The surface covered by this nanobody (VHH) combined helix, strand and loop, with a tryptophan-bearing loop among polar and charged neighbors. It belongs to a nuclease-related domain-containing protein from Methanobacterium, and the sequence used may represent just one domain. All structures and binding outcomes described here were predicted, and none was measured.

Target sequence: MYNDVNLPGKRGNIDHVVIGPTGIYVIETKNYSGSYRIKGNEWLYHKHGKYKKLKNNPGTQVRRNTVHLINFLNEKGISTKNTWITSLVAFICPDFKVLQTPQTYKVLLPQTVTDYILKGKKEANMNLLGRAALELEPNCVELTFVK

Starting nanobody: QVQLQESGGGLVQAGGSLRLSCAASERIDSFYSMGWFRQGPGKEREFAAAINLLGGSTYYADSVKGRFTISRDNDKNTVYLQMNSLKPDDTAVYYCAAGGKAIGGPPSEVSDYDYWGQGTQVTVSS

Here is the predicted structure of the unmutated complex.
Amino acid sequence: MYNDVNLPGKRGNIDHVVIGPTGIYVIETKNYSGSYRIKGNEWLYHKHGKYKKLKNNPGTQVRRNTVHLINFLNEKGISTKNTWITSLVAFICPDFKVLQTPQTYKVLLPQTVTDYILKGKKEANMNLLGRAALELEPNCVELTFVK
Amino acid sequence: QVQLQESGGGLVQAGGSLRLSCAASERIDSFYSMGWFRQGPGKEREFAAAINLLGGSTYYADSVKGRFTISRDNDKNTVYLQMNSLKPDDTAVYYCAAGGKAIGGPPSEVSDYDYWGQGTQVTVSS
Repeated sequence: MYNDVNLPGKRGNIDHVVIGPTGIYVIETKNYSGSYRIKGNEWLYHKHGKYKKLKNNPGTQVRRNTVHLINFLNEKGISTKNTWITSLVAFICPDFKVLQTPQTYKVLLPQTVTDYILKGKKEANMNLLGRAALELEPNCVELTFVK
Repeated sequence: QVQLQESGGGLVQAGGSLRLSCAASERIDSFYSMGWFRQGPGKEREFAAAINLLGGSTYYADSVKGRFTISRDNDKNTVYLQMNSLKPDDTAVYYCAAGGKAIGGPPSEVSDYDYWGQGTQVTVSS
């Protein structure tokens, strides 16, 4: 697992990138206070007795970060066509519910992320995964490789 | 409501080629994945191919690897299945699917997809 990934020419960080036998995972972690409802790709938050749409929600952030990772790998000559990339939001909130499952990423409790990754389908292209890991190493704070 | 329309099916000789198209009623990059499934006579619907609509990652059933290629054209809201070296065993109704949940890898099960087309018949004669 790669933590606090800083990609060249991009603002902000990717919280976590996991490269392993089941592919590449881009993970956004959020710990919000208050009340949230997730309706498809939209996030709603409670304010003054109403639920309002949250702009730039964690789902939008993780998808943008996934695009940045894809562009970075492709610029290094690593084709993403041979490696499945999954976008995850690891979310803690005292009061939240998923009213409708997001279509473009998965929302998980942080403690379930490892099992979710390990249950994924095996990737056949381990050489490409190794190349991706080598290109990411200089751009991160901490390395953990999930078997 | 998302609608998917397949086209390009038909009758082809063994060893021939066909290209299937699936046009979506909305932008395909709003989905996690789209894919193709097929149902042969007296069989269950089975996975053929999937594409991640972010980055273009692809995944194929073993029975079609090397012969089938899934691709997309975002400007036309269309996903394609190029089918080469067709065999009589490839005879089936081919279904386009969209929505594909983020499930920790390629969505290769019928239950992984929310939206379905009506299907297009492919018949491969010997």

Residues are numbered sequentially along each chain, without an antibody numbering scheme. In the starting model, all three binding loops (CDR1, CDR2 and CDR3) met target Trp84. CDR2 also reached the helix carrying target Arg63 and Thr66, while the CDR3 backbone formed hydrogen bonds to target Tyr25 and Tyr116. Each variant made one edit to the current lead, initially the starting nanobody, and was compared with it.

## Variant 1: Asn52→Leu

Binder Asn52, in CDR2, lay against target Trp84 and formed a hydrogen bond to the backbone of Ile85. With leucine there, computed binding went down, and the edit was dropped. The variant could not be placed reliably on the target. Leucine is similar in size but has no amide, so the site may prefer asparagine's flat, polar end to a branched hydrocarbon.

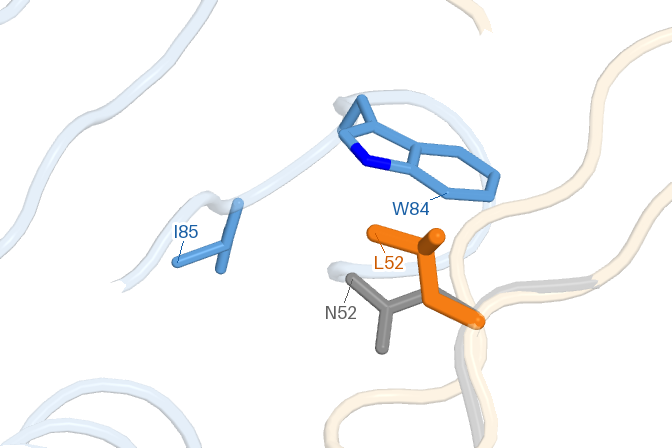
Asn52→Leu laid onto the earlier pose near target Trp84 and Ile85, with the old side chain gray, the new one orange and target residues blue. The close-ups each come from a single predicted structure, whose polar contacts are dashed; some don't hold up in repeat predictions, and the text doesn't count them.

## Variant 2: Ala50→Tyr

The methyl group of binder Ala50, in CDR2, touched target Trp84. The tyrosine variant underperformed in silico and was set aside. No dependable pose emerged. Aromatic rings can pair well with tryptophan, but a gap already bridged by a methyl probably had no room for one.

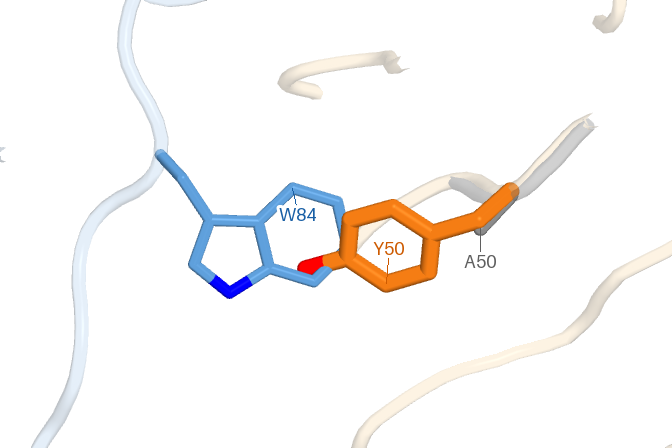
Ala50→Tyr laid onto the earlier pose beside target Trp84.

## Variant 3: Pro106→Trp

In CDR3, binder Pro106 rested against target Trp84 and Lys121. Tryptophan brought a predicted loss, leaving the lead unchanged. The modelled placement was too uncertain to assign contacts. Proline both restrains the backbone and offers a compact ring that suits an aromatic face, and the bulky replacement may have sacrificed both.

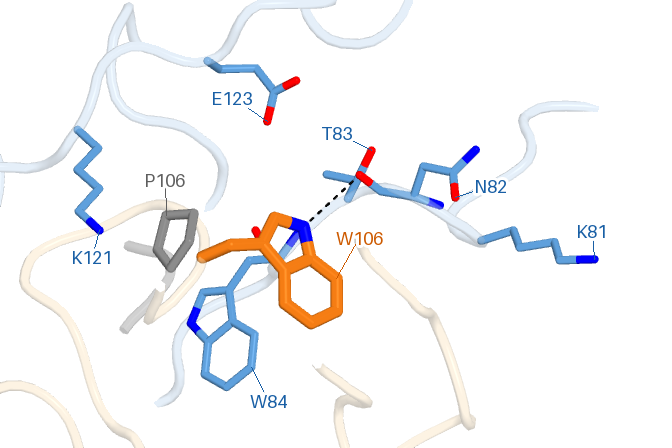
Pro106→Trp with target Lys81, Asn82, Thr83, Trp84, Lys121 and Glu123.

## Variant 4: Gly56→Phe

Binder Gly56, in CDR2, had no consistent contact with the target. Phenylalanine ranked lower and was not kept. The prediction failed to settle on a pose, and there was no lost contact to explain this. Glycine can adopt backbone angles that strain other residues, so it may have been needed to shape the loop.

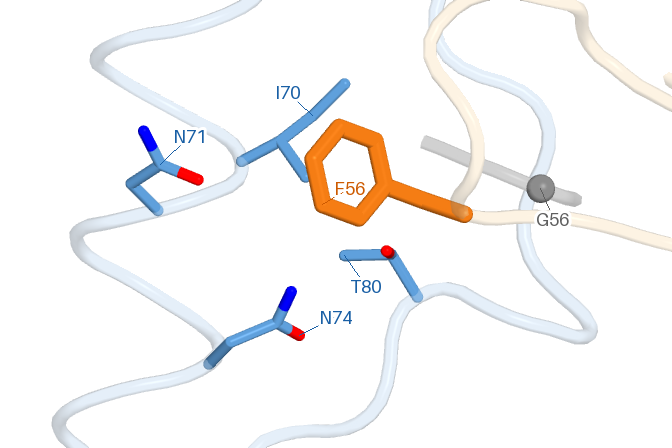
Gly56→Phe with target Ile70, Asn71, Asn74 and Thr80.

## Variant 5: Gly105→Ile

The backbone of binder Gly105, in CDR3, was hydrogen-bonded to target Trp84. Isoleucine was expected to hurt binding, so glycine stayed. The complex was no longer modelled with confidence. A side chain branching close to the backbone may have prevented this stretch of loop from approaching the target so closely.

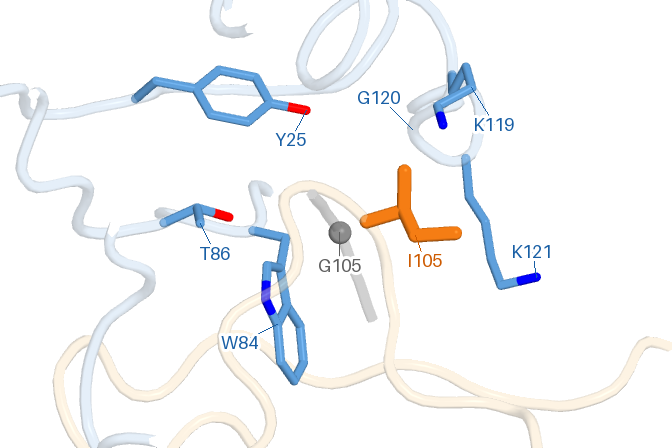
Gly105→Ile laid onto the earlier pose among target Tyr25, Trp84, Thr86 and Lys121.

## Variant 6: Gly55→Phe

Binder Gly55, in CDR2, only grazed Ile70 on the target helix. Computed binding fell with phenylalanine, and the edit was discarded. This variant had no trustworthy pose. A nearby hydrophobic residue does not guarantee space for a ring, which may have crowded the helix or distorted the glycine-rich turn.

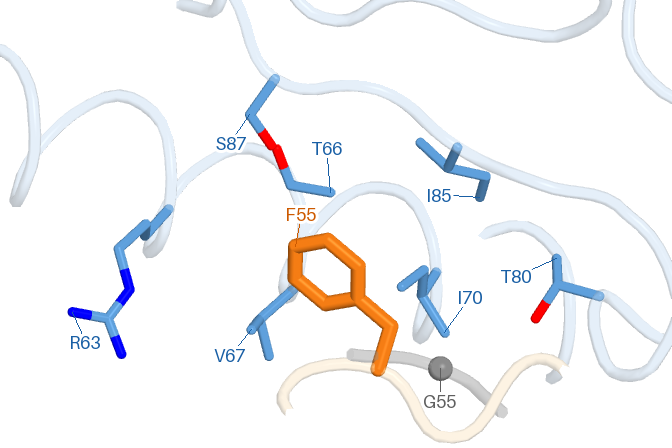
Gly55→Phe with target residues including Arg63, Thr66, Val67, Ile70 and Thr80.

## Variant 7: Tyr59→Ser

Binder Tyr59, at the end of CDR2, leaned on target Trp84 and Lys121. The serine variant ranked below the current lead and was not carried forward. Its position on the target was unresolved. Serine retains a hydroxyl but lacks the ring, suggesting that tyrosine's reach and broad surface mattered.

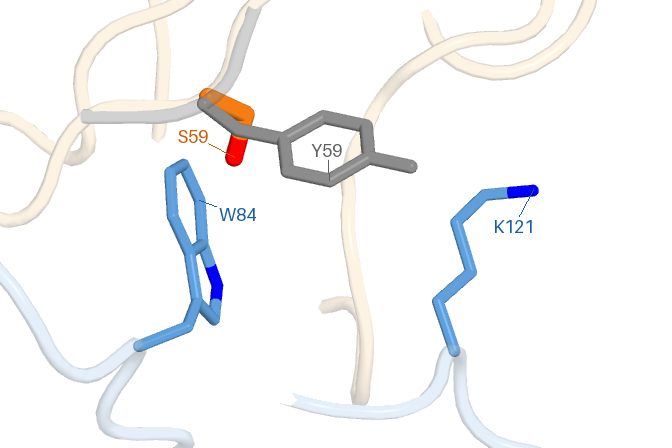
Tyr59→Ser laid onto the earlier pose near target Trp84 and Lys121.

## Variant 8: Ser30→Pro

Binder Ser30, in CDR1, made only glancing contact with target Asn41, Gln103 and Thr104. The proline variant outperformed the starting design in silico and became the current lead.

Proline itself had no steady contact, but the pose shifted. Binder Asp29 gained a salt bridge to target Arg63, and binder Phe31 settled against Arg63 and Thr66. In exchange, binder Tyr32 gave up its packing and hydrogen bond with target Trp84, along with its backbone pairing with Gln103. The benefit was probably indirect, with proline restricting CDR1 to a shape that presented its neighbors to the helix.

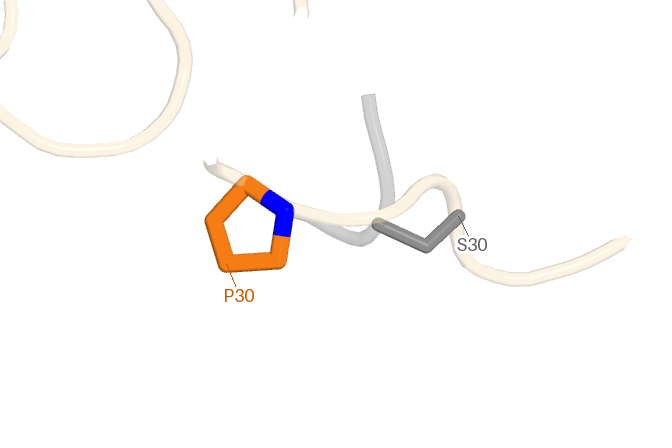
Ser30→Pro with the old binder laid onto the new pose, where no target residue is close enough to be drawn.

## Variant 9: Ser57→Ala

In the current lead, binder Ser57 of CDR2 formed hydrogen bonds to the backbone of target Thr80 and Thr83 and touched Trp84. Alanine gave a predicted gain and was carried forward alongside Pro30.

Ala57 kept the Trp84 contact without the hydrogen bonds, and binder Tyr59 picked up a contact with target Glu123. A hydroxyl must shed water to bond at an interface, so its net contribution can be small. A plain methyl may have suited the tryptophan better.

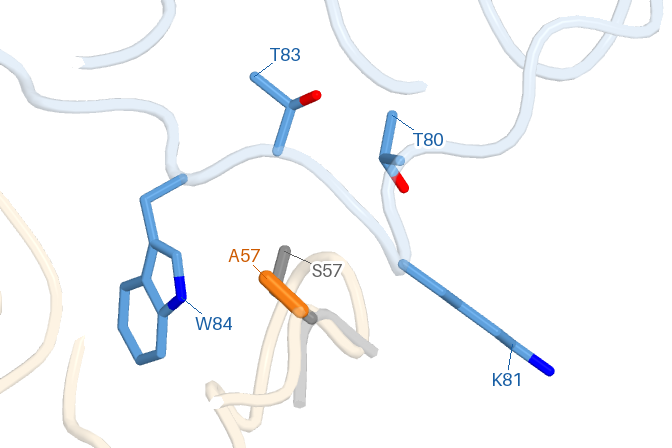
Ser57→Ala with target Thr80, Lys81, Thr83 and Trp84.

## Variant 10: Pro106→Asp

Binder Pro106 now contacted target Trp84, Lys121 and Glu123, and its backbone was hydrogen-bonded to Lys121. Aspartate caused a large predicted loss and was rejected. No reliable pose remained. Although it might have paired with the lysine, its charge would also have been near a glutamate and an aromatic face. Since tryptophan had also lost here, the simplest inference is that proline's compact, rigid ring was what suited the site.

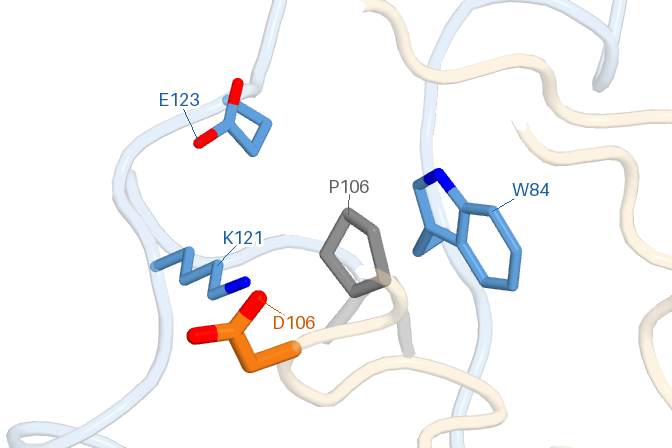
Pro106→Asp laid onto the earlier pose near target Trp84, Lys121 and Glu123.

## Variant 11: Phe31→Asp

Binder Phe31, in CDR1, nestled among target Arg63, Thr66, Val67 and Thr104. With aspartate, computed binding dropped sharply, and phenylalanine was retained. The variant could not be positioned with confidence. Any attraction to the arginine apparently could not replace a ring covering the nonpolar parts of these side chains.

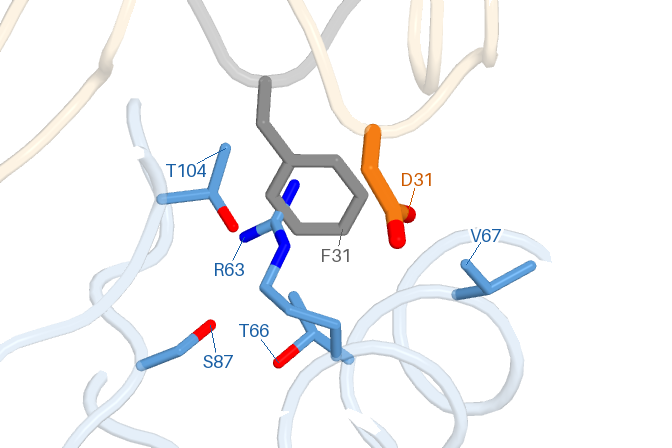
Phe31→Asp with target Arg63, Thr66, Val67, Ser87 and Thr104.

## Variant 12: Asn52→Val

In the current lead, binder Asn52 still touched target Trp84 but no longer bonded to Ile85. Valine ranked lower, so asparagine stayed.

Val52 preserved the Trp84 contact, and binder Tyr32 gained a hydrogen bond to target Gln103. However, binder Ser108 and the backbone of Pro106 lost their hydrogen bonds to target Lys121. Both leucine and valine had now underperformed, which the original Ile85 bond alone cannot explain. Asparagine's shape or polarity may instead have helped position the surrounding loops.

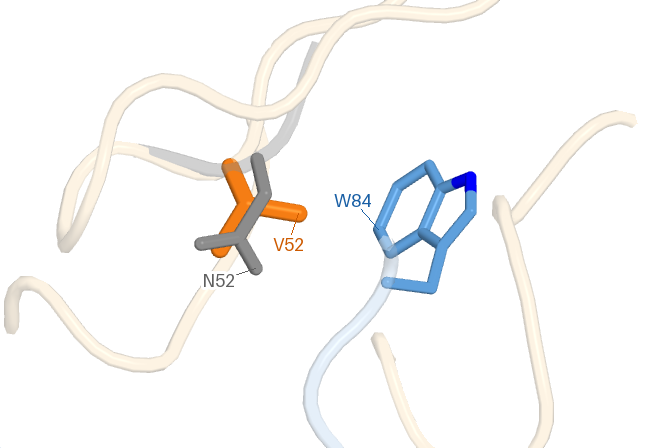
Asn52→Val beside target Trp84.

## Variant 13: Tyr59→Asn

At this stage, binder Tyr59 lay against target Glu123. The asparagine variant underperformed by a wide margin in silico and was dropped.

Asn59 touched target Trp84 instead, and binder Tyr32 gained a hydrogen bond to Gln103. Meanwhile, binder Asn52 and Ala102 lost contact with Trp84, and the Pro106 backbone lost its bond to target Lys121. Taken with the serine result, this suggests that a short polar side chain could not support this edge of the interface as the tyrosine ring did.

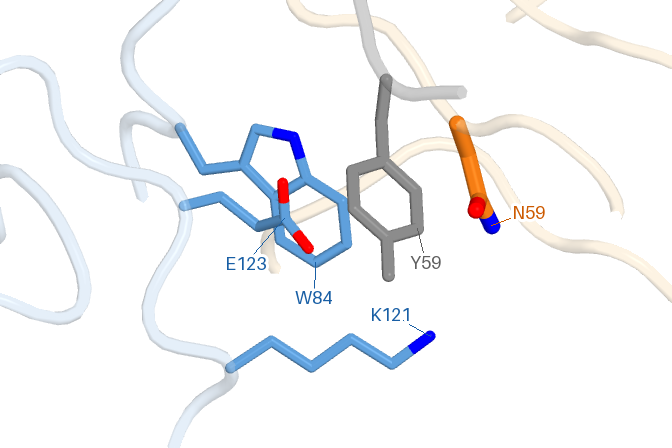
Tyr59→Asn with target Trp84, Lys121 and Glu123.

## Variant 14: Ala102→Val

Binder Ala102, in CDR3, touched target Trp84 in the current lead. Computed binding went up with valine, which joined Pro30 and Ala57 in the lead.

Val102 kept that contact, while binder Ala50 regained its own and the backbone of binder Thr58 formed a hydrogen bond to Trp84. The modest increase in hydrophobic bulk probably filled spare room and seated the tryptophan more snugly against CDR2.

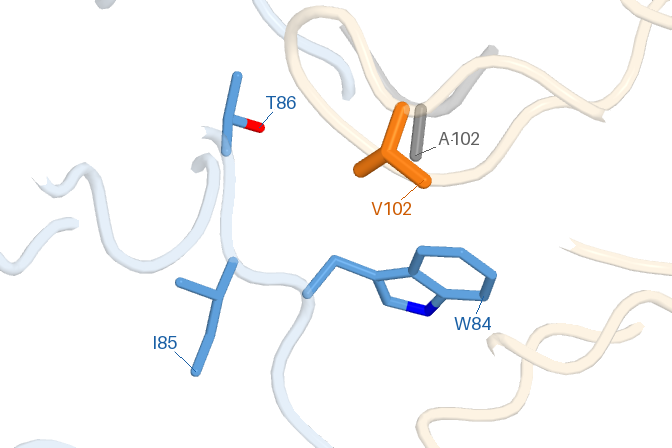
Ala102→Val with target Trp84, Ile85 and Thr86.

## Variant 15: Ser33→Ile

Binder Ser33, in CDR1, also bordered target Trp84. Isoleucine was expected to hurt binding and was not adopted.

Ile33 still touched Trp84, and binder Val102 gained contacts with target Thr104 and Tyr105 and a backbone hydrogen bond to Tyr116. But binder Ala50 and Tyr59 came away from Trp84, and the Thr58 backbone bond to it disappeared. The larger side chain seems to have displaced the tryptophan from CDR2, costing more than the new contacts returned.

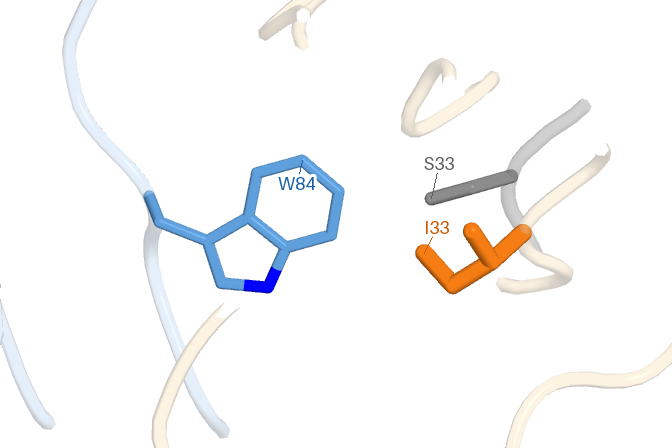
Ser33→Ile beside target Trp84.

## The resulting design

The best design carried Ser30→Pro, Ser57→Ala and Ala102→Val. It ranked far higher than the starting nanobody in predicted binding, and its interface was modelled with confidence.

Final nanobody: QVQLQESGGGLVQAGGSLRLSCAASERIDPFYSMGWFRQGPGKEREFAAAINLLGGATYYADSVKGRFTISRDNDKNTVYLQMNSLKPDDTAVYYCAAGGKVIGGPPSEVSDYDYWGQGTQVTVSS

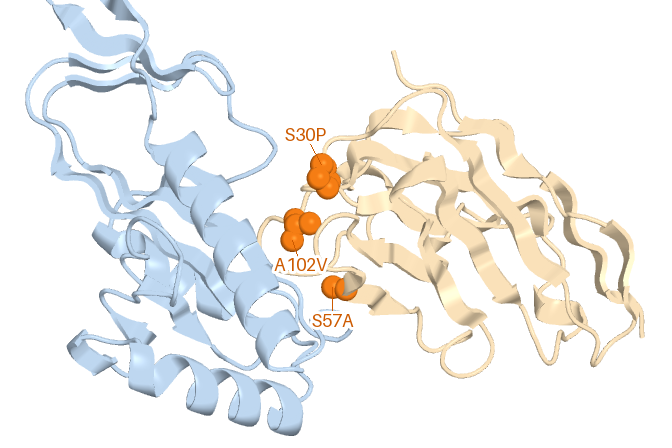
The whole final complex, with the target pale blue, the binder pale orange and the side chains that differ from the start as orange spheres.

## What the predictions favor

The predictions favor a close-fitting enclosure for target Trp84, formed by binder positions 33, 50, 52, 57, 59, 102, 106 and 107. The preferred side chains were small at 33, 50 and 57, asparagine at 52, tyrosine at 59, valine at 102 and proline at 106. Position 107 was not varied.

At the target helix, the models favor an aromatic ring at binder position 31, with proline at 30 probably shaping the loop. Binder Asp29 paired with target Arg63, Leu54 covered target Val67 and Ile70, and Ser108 bonded to target Lys121, although none of these was edited. Backbone hydrogen bonds from CDR2 and CDR3 further anchored the interface.

The predictions argue against bulky replacements for binder glycines 55, 56 and 105, large side chains at 33, 50 or 106, and branched hydrocarbons at 52. They also disfavor short polar residues at 59, and trading the rings at 31 or 106 for an acid merely because a positive target residue lies nearby.